The surface this nanobody covers is mostly helical, with a short stretch of loop, and it mixes hydrophobic side chains with polar and charged ones. It belongs to a ParE-like toxin of a type II ParDE toxin-antitoxin system from Rhizobiaceae.

Target sequence: MPKKAARVLAFDTAVADEELEAAISYLDEKLANASSRDEPVPFLAYRNRMIFQTTLNIRRGKASTPSRR

Starting nanobody: QVQLQESGGGLVQAGGSLRLSCTTSGFQSSFVYISWFRQAPGEEREFVGAIRFSDGNTDYADSVEGRFTISRDNAKNTFYLQMNSLKTEDTAVYYCARTLRGGDGPNAITVIVVWGQGTQVTVSS

Computed backbone of the complex, before any changes:
């Protein structure tokens, strides 16, 4: 699940914070492009973005609980 | 600062084979893939295939599946793209890339973090 993968990745020294930030930016652009073209957004793009953002949150000492709407 | 260097490109006749190499300075992780892309003149870069750094799990684009194989030298940070049954439409600059995925599976989205410099492959008829 995304939280377990994010916890493992948070302690993975082979992947730098800068790489995670670049990955999130890339995924945000991909998600936005799919939306503007009325294309289905792959579930895995959304899931990967969640994992990478949660990883950064863990590394930076933020709570891992998502905001409610 | 992870770096990637491709080699092995060249001219080959249709029906032939060619093996490309990608050497990387990065560390092993189950979230890191070495991925191959290609770009023909006037086209966008096209995904070819990927191999997970940690365990060698692979996936491929439909256009090359069955003809191309990605592998790793376990004693080295060297990855290979074996291209068989080459066609003229395989002519392109081939790039390896350090890419990230958040999970497993054949449909996992590949996120490009670092590109190699590229190597030219030309397939003549």
């Amino acid at each position: 699940m995304p939280k377990k993968a994010a916890r493992v990745l948070a302690f993975d020294t082979a992947v730098a914070d800068e790489e995670l930030e670049a990955a999130i930016s890339y995924l945000d652009e991909k998600l936005a492009n799919a939306s503007s073209r009325d294309e289905p957004v792959p579930f895995l793009a959304y899931r990967n973005r969640m994992i990478f953002q949660t990883t950064l949150n863990i590394r930076r000492g933020k709570a891992s609980t998502p905001s409610r709407r | 600062q992870v770096q990637l260097q491709e080699s092995g490109g060249g001219l080959v006749q249709a029906g032939g084979s060619l093996r490309l190499s990608c050497t990387t300075s990065g560390f092993q992780s189950s979230f890191v893939y070495i991925s191959w892309f290609r770009q023909a003149p006037g086209e966008e870069r096209e995904f070819v295939g990927a191999i997970r750094f940690s365990d060698g799990n692979t996936d491929y684009a439909d256009s090359v599946e069955g003809r191309f194989t990605i592998s790793r030298d376990n004693a080295k940070n060297t990855f290979y793209l074996q291209m068989n049954s080459l066609k003229t439409e395989d002519t392109a600059v081939y790039y390896c890339a350090r890419t990230l995925r958040g999970g497993d599976g054949p449909n996992a989205i590949t996120v490009i973090v670092v590109w190699g410099q590229g190597t030219q492959v030309t397939v003549s008829s």

All structures and binding outcomes here are computational predictions, not experimental measurements. Each mutant is built on and compared with the best design so far, called the reference. Residues are numbered sequentially along each chain, not by an antibody scheme.

I112->V, in the binder's CDR3, ranks far higher than the starting design. With isoleucine the model cannot settle on a placement for the nanobody, whereas V112 rests against target Y26. Both side chains are hydrophobic and beta-branched, so the shorter one may simply fit better beside the ring, though there is no reliable earlier structure to check that against. V112 is carried forward.

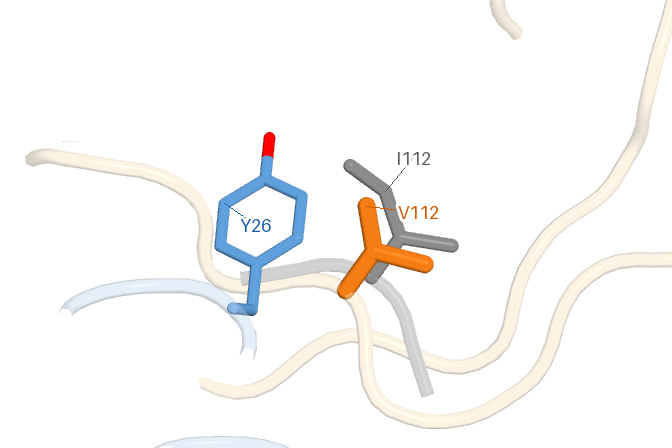
Binder mutation I112->V beside target Y26, with the old side chain in gray, the new one in orange and the target in blue. Each close-up shows one of several predicted models, with close polar atoms joined by dashes; only those that persist from model to model count as bonds in the text.

With F53->W in CDR2, computed binding goes up. Neither ring makes a lasting contact with the target, so the effect is presumably indirect. Elsewhere, the backbone of binder T110 gains a hydrogen bond to target Y26, while binder F27 leaves target A14, binder I109 leaves target N48, and binder E44 loses its salt bridge to target R37. That exchange does not obviously explain the gain. W53 joins V112 in the reference.

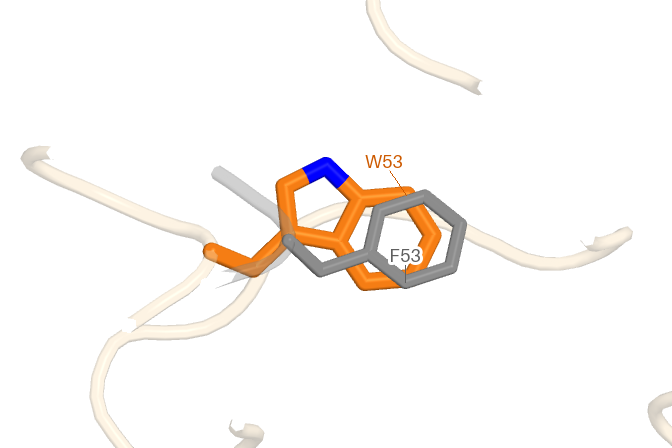
Binder mutation F53->W, with no target residue near enough to be drawn.

L100->F in CDR3 makes the nanobody far less likely to bind, by the model. The leucine sits against target V15 and F52, and with phenylalanine no dependable complex emerges. Hydrophobicity alone seems insufficient here: a broad, rigid ring probably cannot use the space that suits leucine.

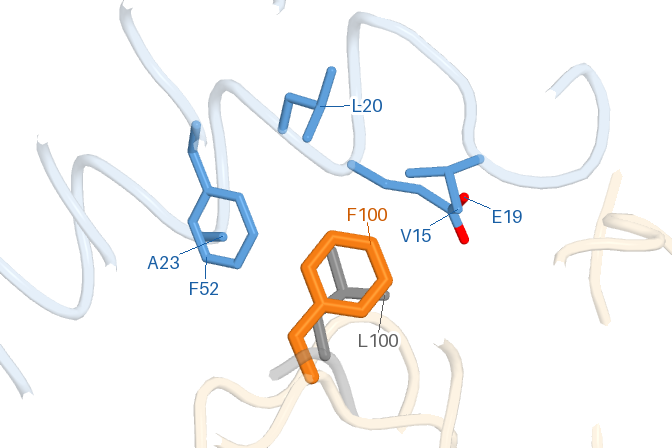
Binder mutation L100->F, overlaid on the reference pose near target V15, E19, L20, A23 and F52.

With R98->H, also in CDR3, computed binding drops sharply. The arginine lies along target E19, forms a salt bridge with it and hydrogen-bonds to the backbone of target A14. Histidine holds no consistent contact, and the nanobody docks differently. Being shorter and mostly uncharged, histidine probably cannot tie those two sites together.

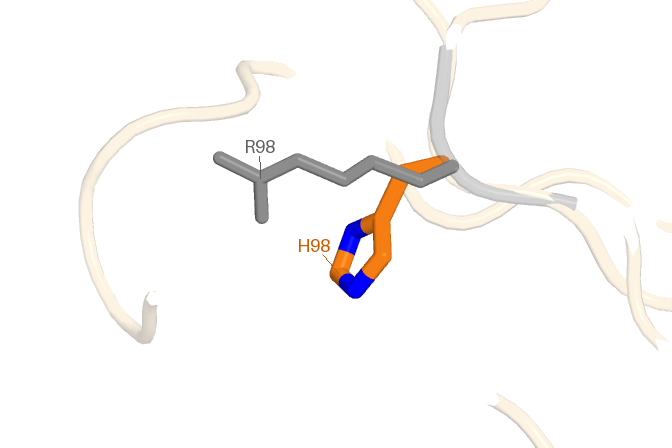
Binder mutation R98->H, with no target residue within drawing range.

The CDR3 mutant V113->F ranks far lower. Valine touches target A23, and replacing it leaves the binding mode uncertain. An alanine on a helix lets a partner approach closely, so a large ring opposite it could force the surfaces apart.

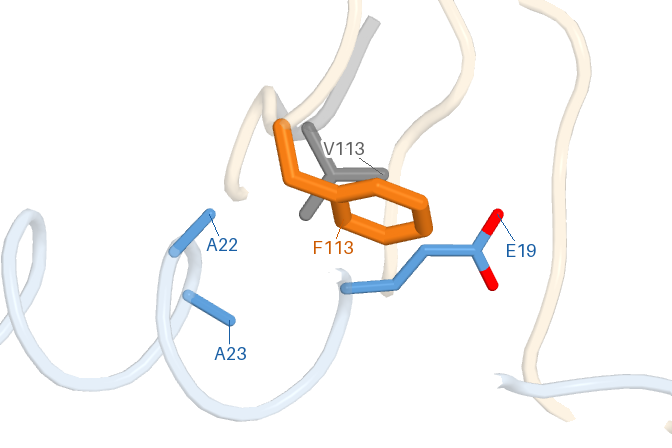
Binder mutation V113->F with target E19, A22 and A23.

For V111->L, in the same loop, computed binding goes down a long way. V111 nestles among target A23, Y26 and L27, but the leucine version has no convincing placement. Leucine adds just one carbon and branches farther from the backbone, which suggests that this patch is particular about shape.

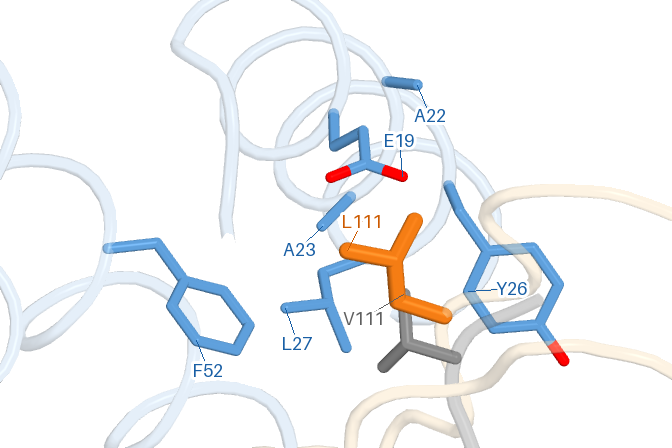
Binder mutation V111->L, overlaid on the reference pose with target residues including A23, Y26, L27 and F52.

V113->S is less likely to bind, by the model. Serine trades the packing against target A23 for a hydrogen bond to target E19. Binder F31 picks up target A5, but binder L100 loses target F52, and the bond from the binder's T110 backbone to target Y26 disappears. The new polar contact apparently does not repay these losses.

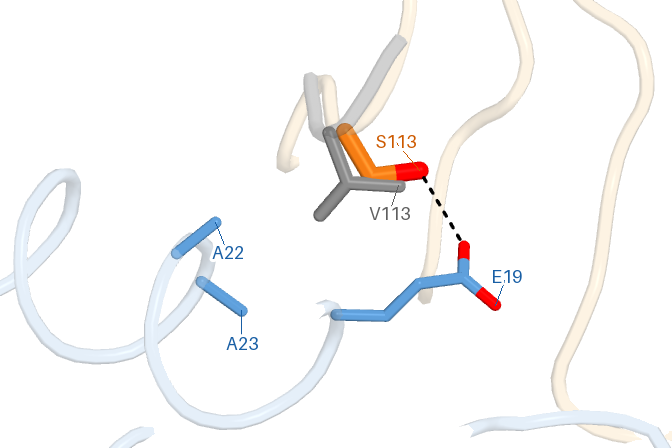
Binder mutation V113->S facing target E19, A22 and A23.

In CDR1, F31->M ranks far below the reference. The phenylalanine covers target V8 and L9, while methionine leaves the model unsure where the nanobody belongs. A flexible chain may be a poor substitute for a flat ring on this patch, even though both are hydrophobic.

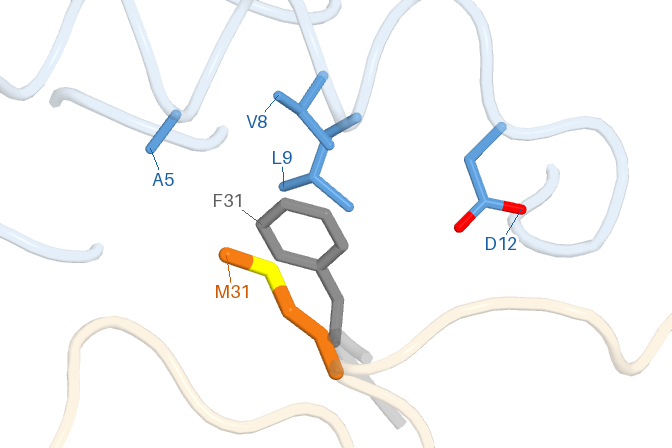
Binder mutation F31->M with target A5, V8, L9 and D12.

S29->R, also in CDR1, sends computed binding steeply down. The serine hydrogen-bonds to target D12, and the mutant has no reliable docking. Arginine might look like a natural partner for aspartate, but it is probably too long for a spacing that suits a small hydroxyl.

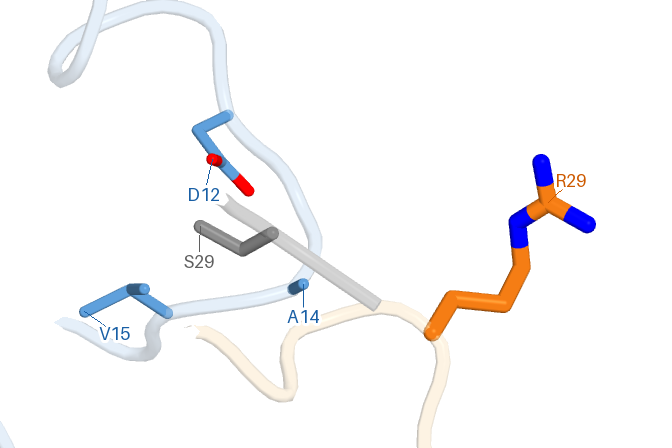
Binder mutation S29->R, overlaid on the reference pose near target D12, A14 and V15.

With S29->A, the design is far less likely to bind, by the model, and again has no well-defined placement. Alanine adds no bulk and merely removes the hydroxyl. This makes a stronger case that the hydrogen bond to target D12 itself matters.

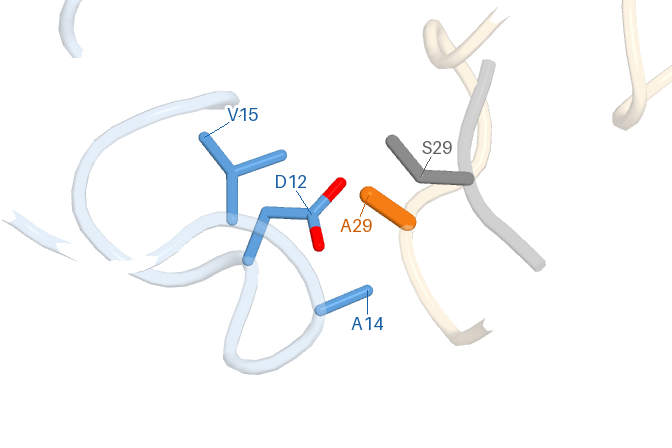
Binder mutation S29->A, superimposed on the reference pose beside target D12, A14 and V15.

V113->N ranks far lower. Like serine, asparagine hydrogen-bonds to target E19 instead of resting on target A23, and the link between the binder's T110 backbone and target Y26 is lost. Binder F27 regains target A14, without rescuing the design. One likely cost is that a polar side chain must shed water to occupy this spot.

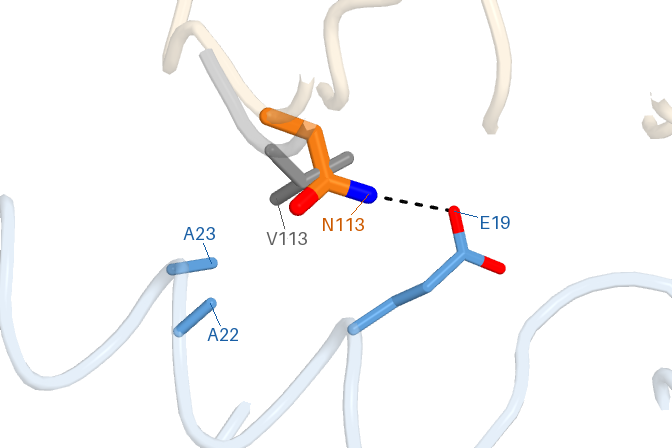
Binder mutation V113->N alongside target E19, A22 and A23.

For F31->G, computed binding falls heavily. The ring that covers target V8 and L9 is gone, and the nanobody adopts another pose, in which G31 makes a backbone-to-backbone hydrogen bond with target A14. Lost packing and a floppier loop could both contribute.

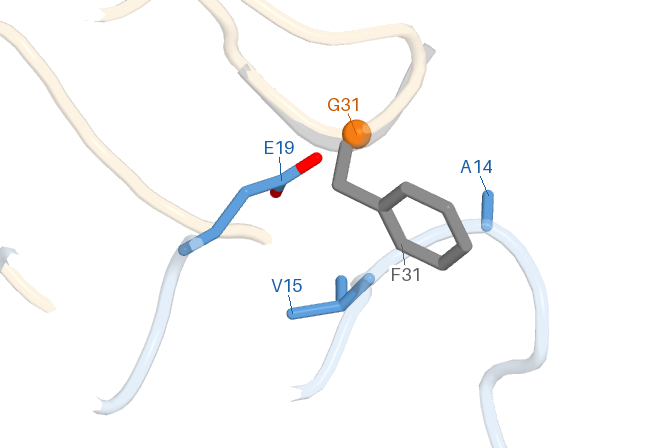
Binder mutation F31->G with target A14, V15 and E19.

F31->D is much less likely to bind, by the model, which finds no trustworthy arrangement for the pair. A carboxylate is a poor match for target V8 and L9. Since methionine and glycine also do badly, the simplest reading is that this site favors the size and shape of the ring as well as its nonpolar character.

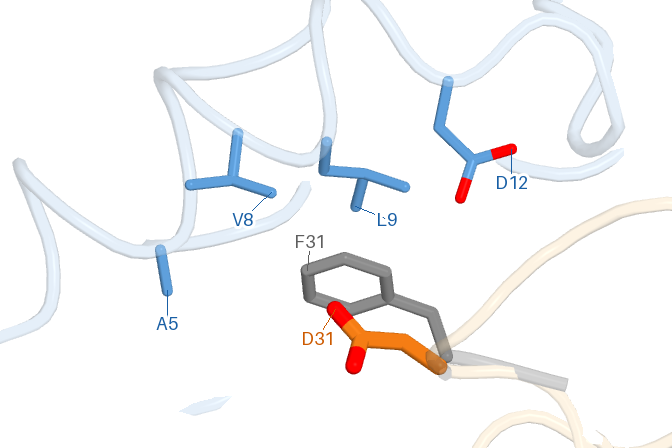
Binder mutation F31->D, overlaid on the reference pose near target A5, V8, L9 and D12.

The L100->R mutant ranks far lower. Leucine's packing against target V15 and F52 gives way to an unresolved binding mode. Target E19 is nearby, but any attraction to it seems unable to offset placing a long, charged chain in a hydrophobic space that does not tolerate phenylalanine either.

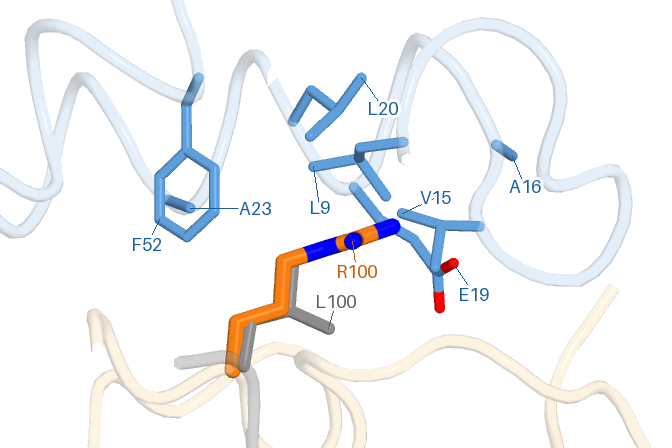
Binder mutation L100->R, superimposed on the reference pose among target residues including V15, E19 and F52.

V113->K brings a large decrease in computed binding. Lysine leans on target E19 with no salt bridge appearing, the valine's contact with target A23 goes, and binder T110 loses its backbone bond to target Y26. Taken with the phenylalanine, serine and asparagine mutants, this points to a position that needs to be both compact and nonpolar.

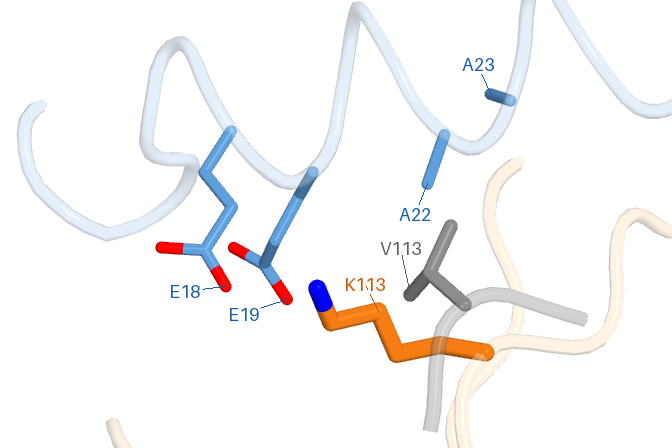
Binder mutation V113->K with target E18, E19, A22 and A23.

T110->V in CDR3 leaves computed binding essentially unchanged. The threonine's backbone hydrogen-bonds to target Y26, whereas valine only grazes that residue. The bond therefore looks dispensable, and its loss is unlikely to be the main problem in the polar mutants at binder position 113. The reference keeps T110.

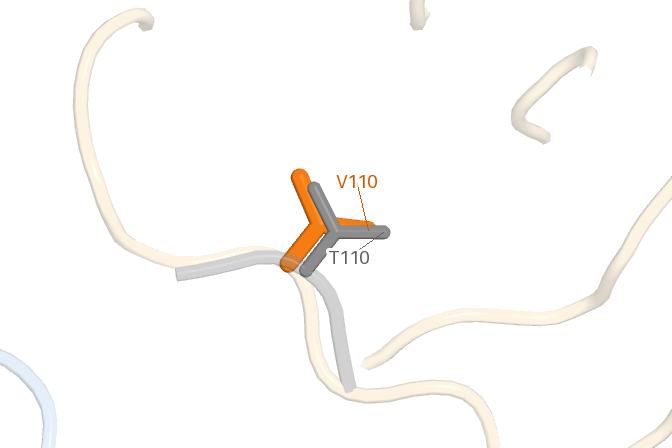
Binder mutation T110->V, with no target residue close enough to show.

G102->L in CDR3 is more likely to bind, by the model. Glycine offers a backbone hydrogen bond to target N48, while leucine spreads across target N48, I51 and F52. The added hydrophobic burial plausibly explains the gain, which comes even though binder T110 gives up its backbone bond to target Y26. L102 becomes part of the reference.

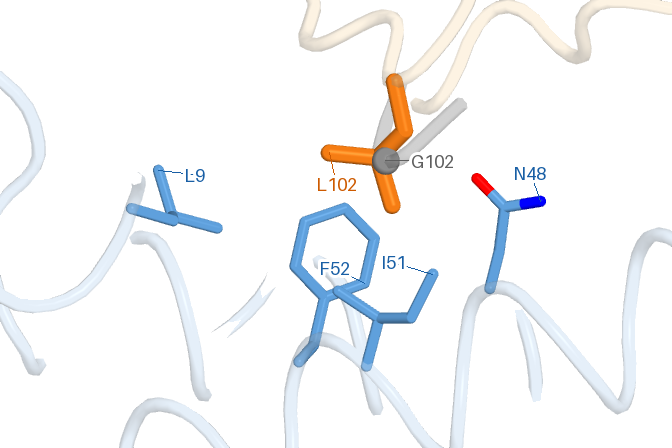
Binder mutation G102->L among target L9, N48, I51 and F52.

F27->M in CDR1 ranks about level with this new reference. Binder F27 is back against target A14 in that design, and methionine makes the same contact. Covering a lone methyl group apparently does not require a ring. The mutation is not kept.

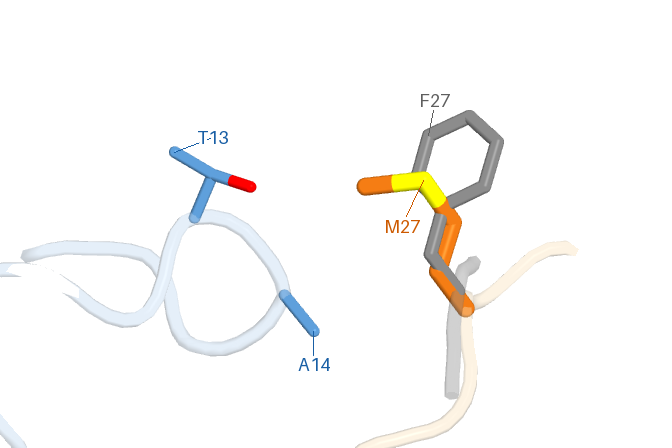
Binder mutation F27->M next to target T13 and A14.

The best design overall combines I112->V, F53->W and G102->L. It ranks far higher than the start, and its interface is predicted with confidence.

Final nanobody: QVQLQESGGGLVQAGGSLRLSCTTSGFQSSFVYISWFRQAPGEEREFVGAIRWSDGNTDYADSVEGRFTISRDNAKNTFYLQMNSLKTEDTAVYYCARTLRLGDGPNAITVVVVWGQGTQVTVSS

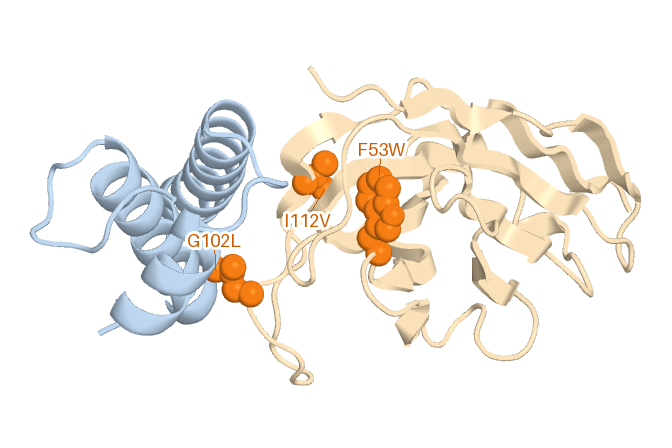
The whole final complex, with the target in pale blue, the binder in pale orange and the side chains that differ from the start as orange spheres.

Against this target, the predictions favor a CDR3 of closely fitted aliphatic side chains. Binder V111 meets target A23, Y26, L27 and F52, binder V112 meets target Y26, and binder V113 meets target E19, A22 and A23. Valine beats every alternative tried at these positions. Leucine suits binder position 100, against target V15 and F52, and position 102, against target N48, I51 and F52. Binder I109 also covers target L44 and A45, though no mutant tests it.

Around that core, the model prefers an aromatic ring at binder position 31 over target V8 and L9, plus two polar anchors: binder S29 to target D12, and binder R98 to target E19 and the A14 backbone. Tryptophan is favored at binder position 53 without a steady contact of its own, and binder positions 27 and 110 each accept the one modest change tried. What the predictions argue against is removing the ring or either anchor, enlarging the fitted side chains at binder positions 100 and 111 to 113, and swapping hydrophobic packing for a polar or positive group just because target E19 is within reach.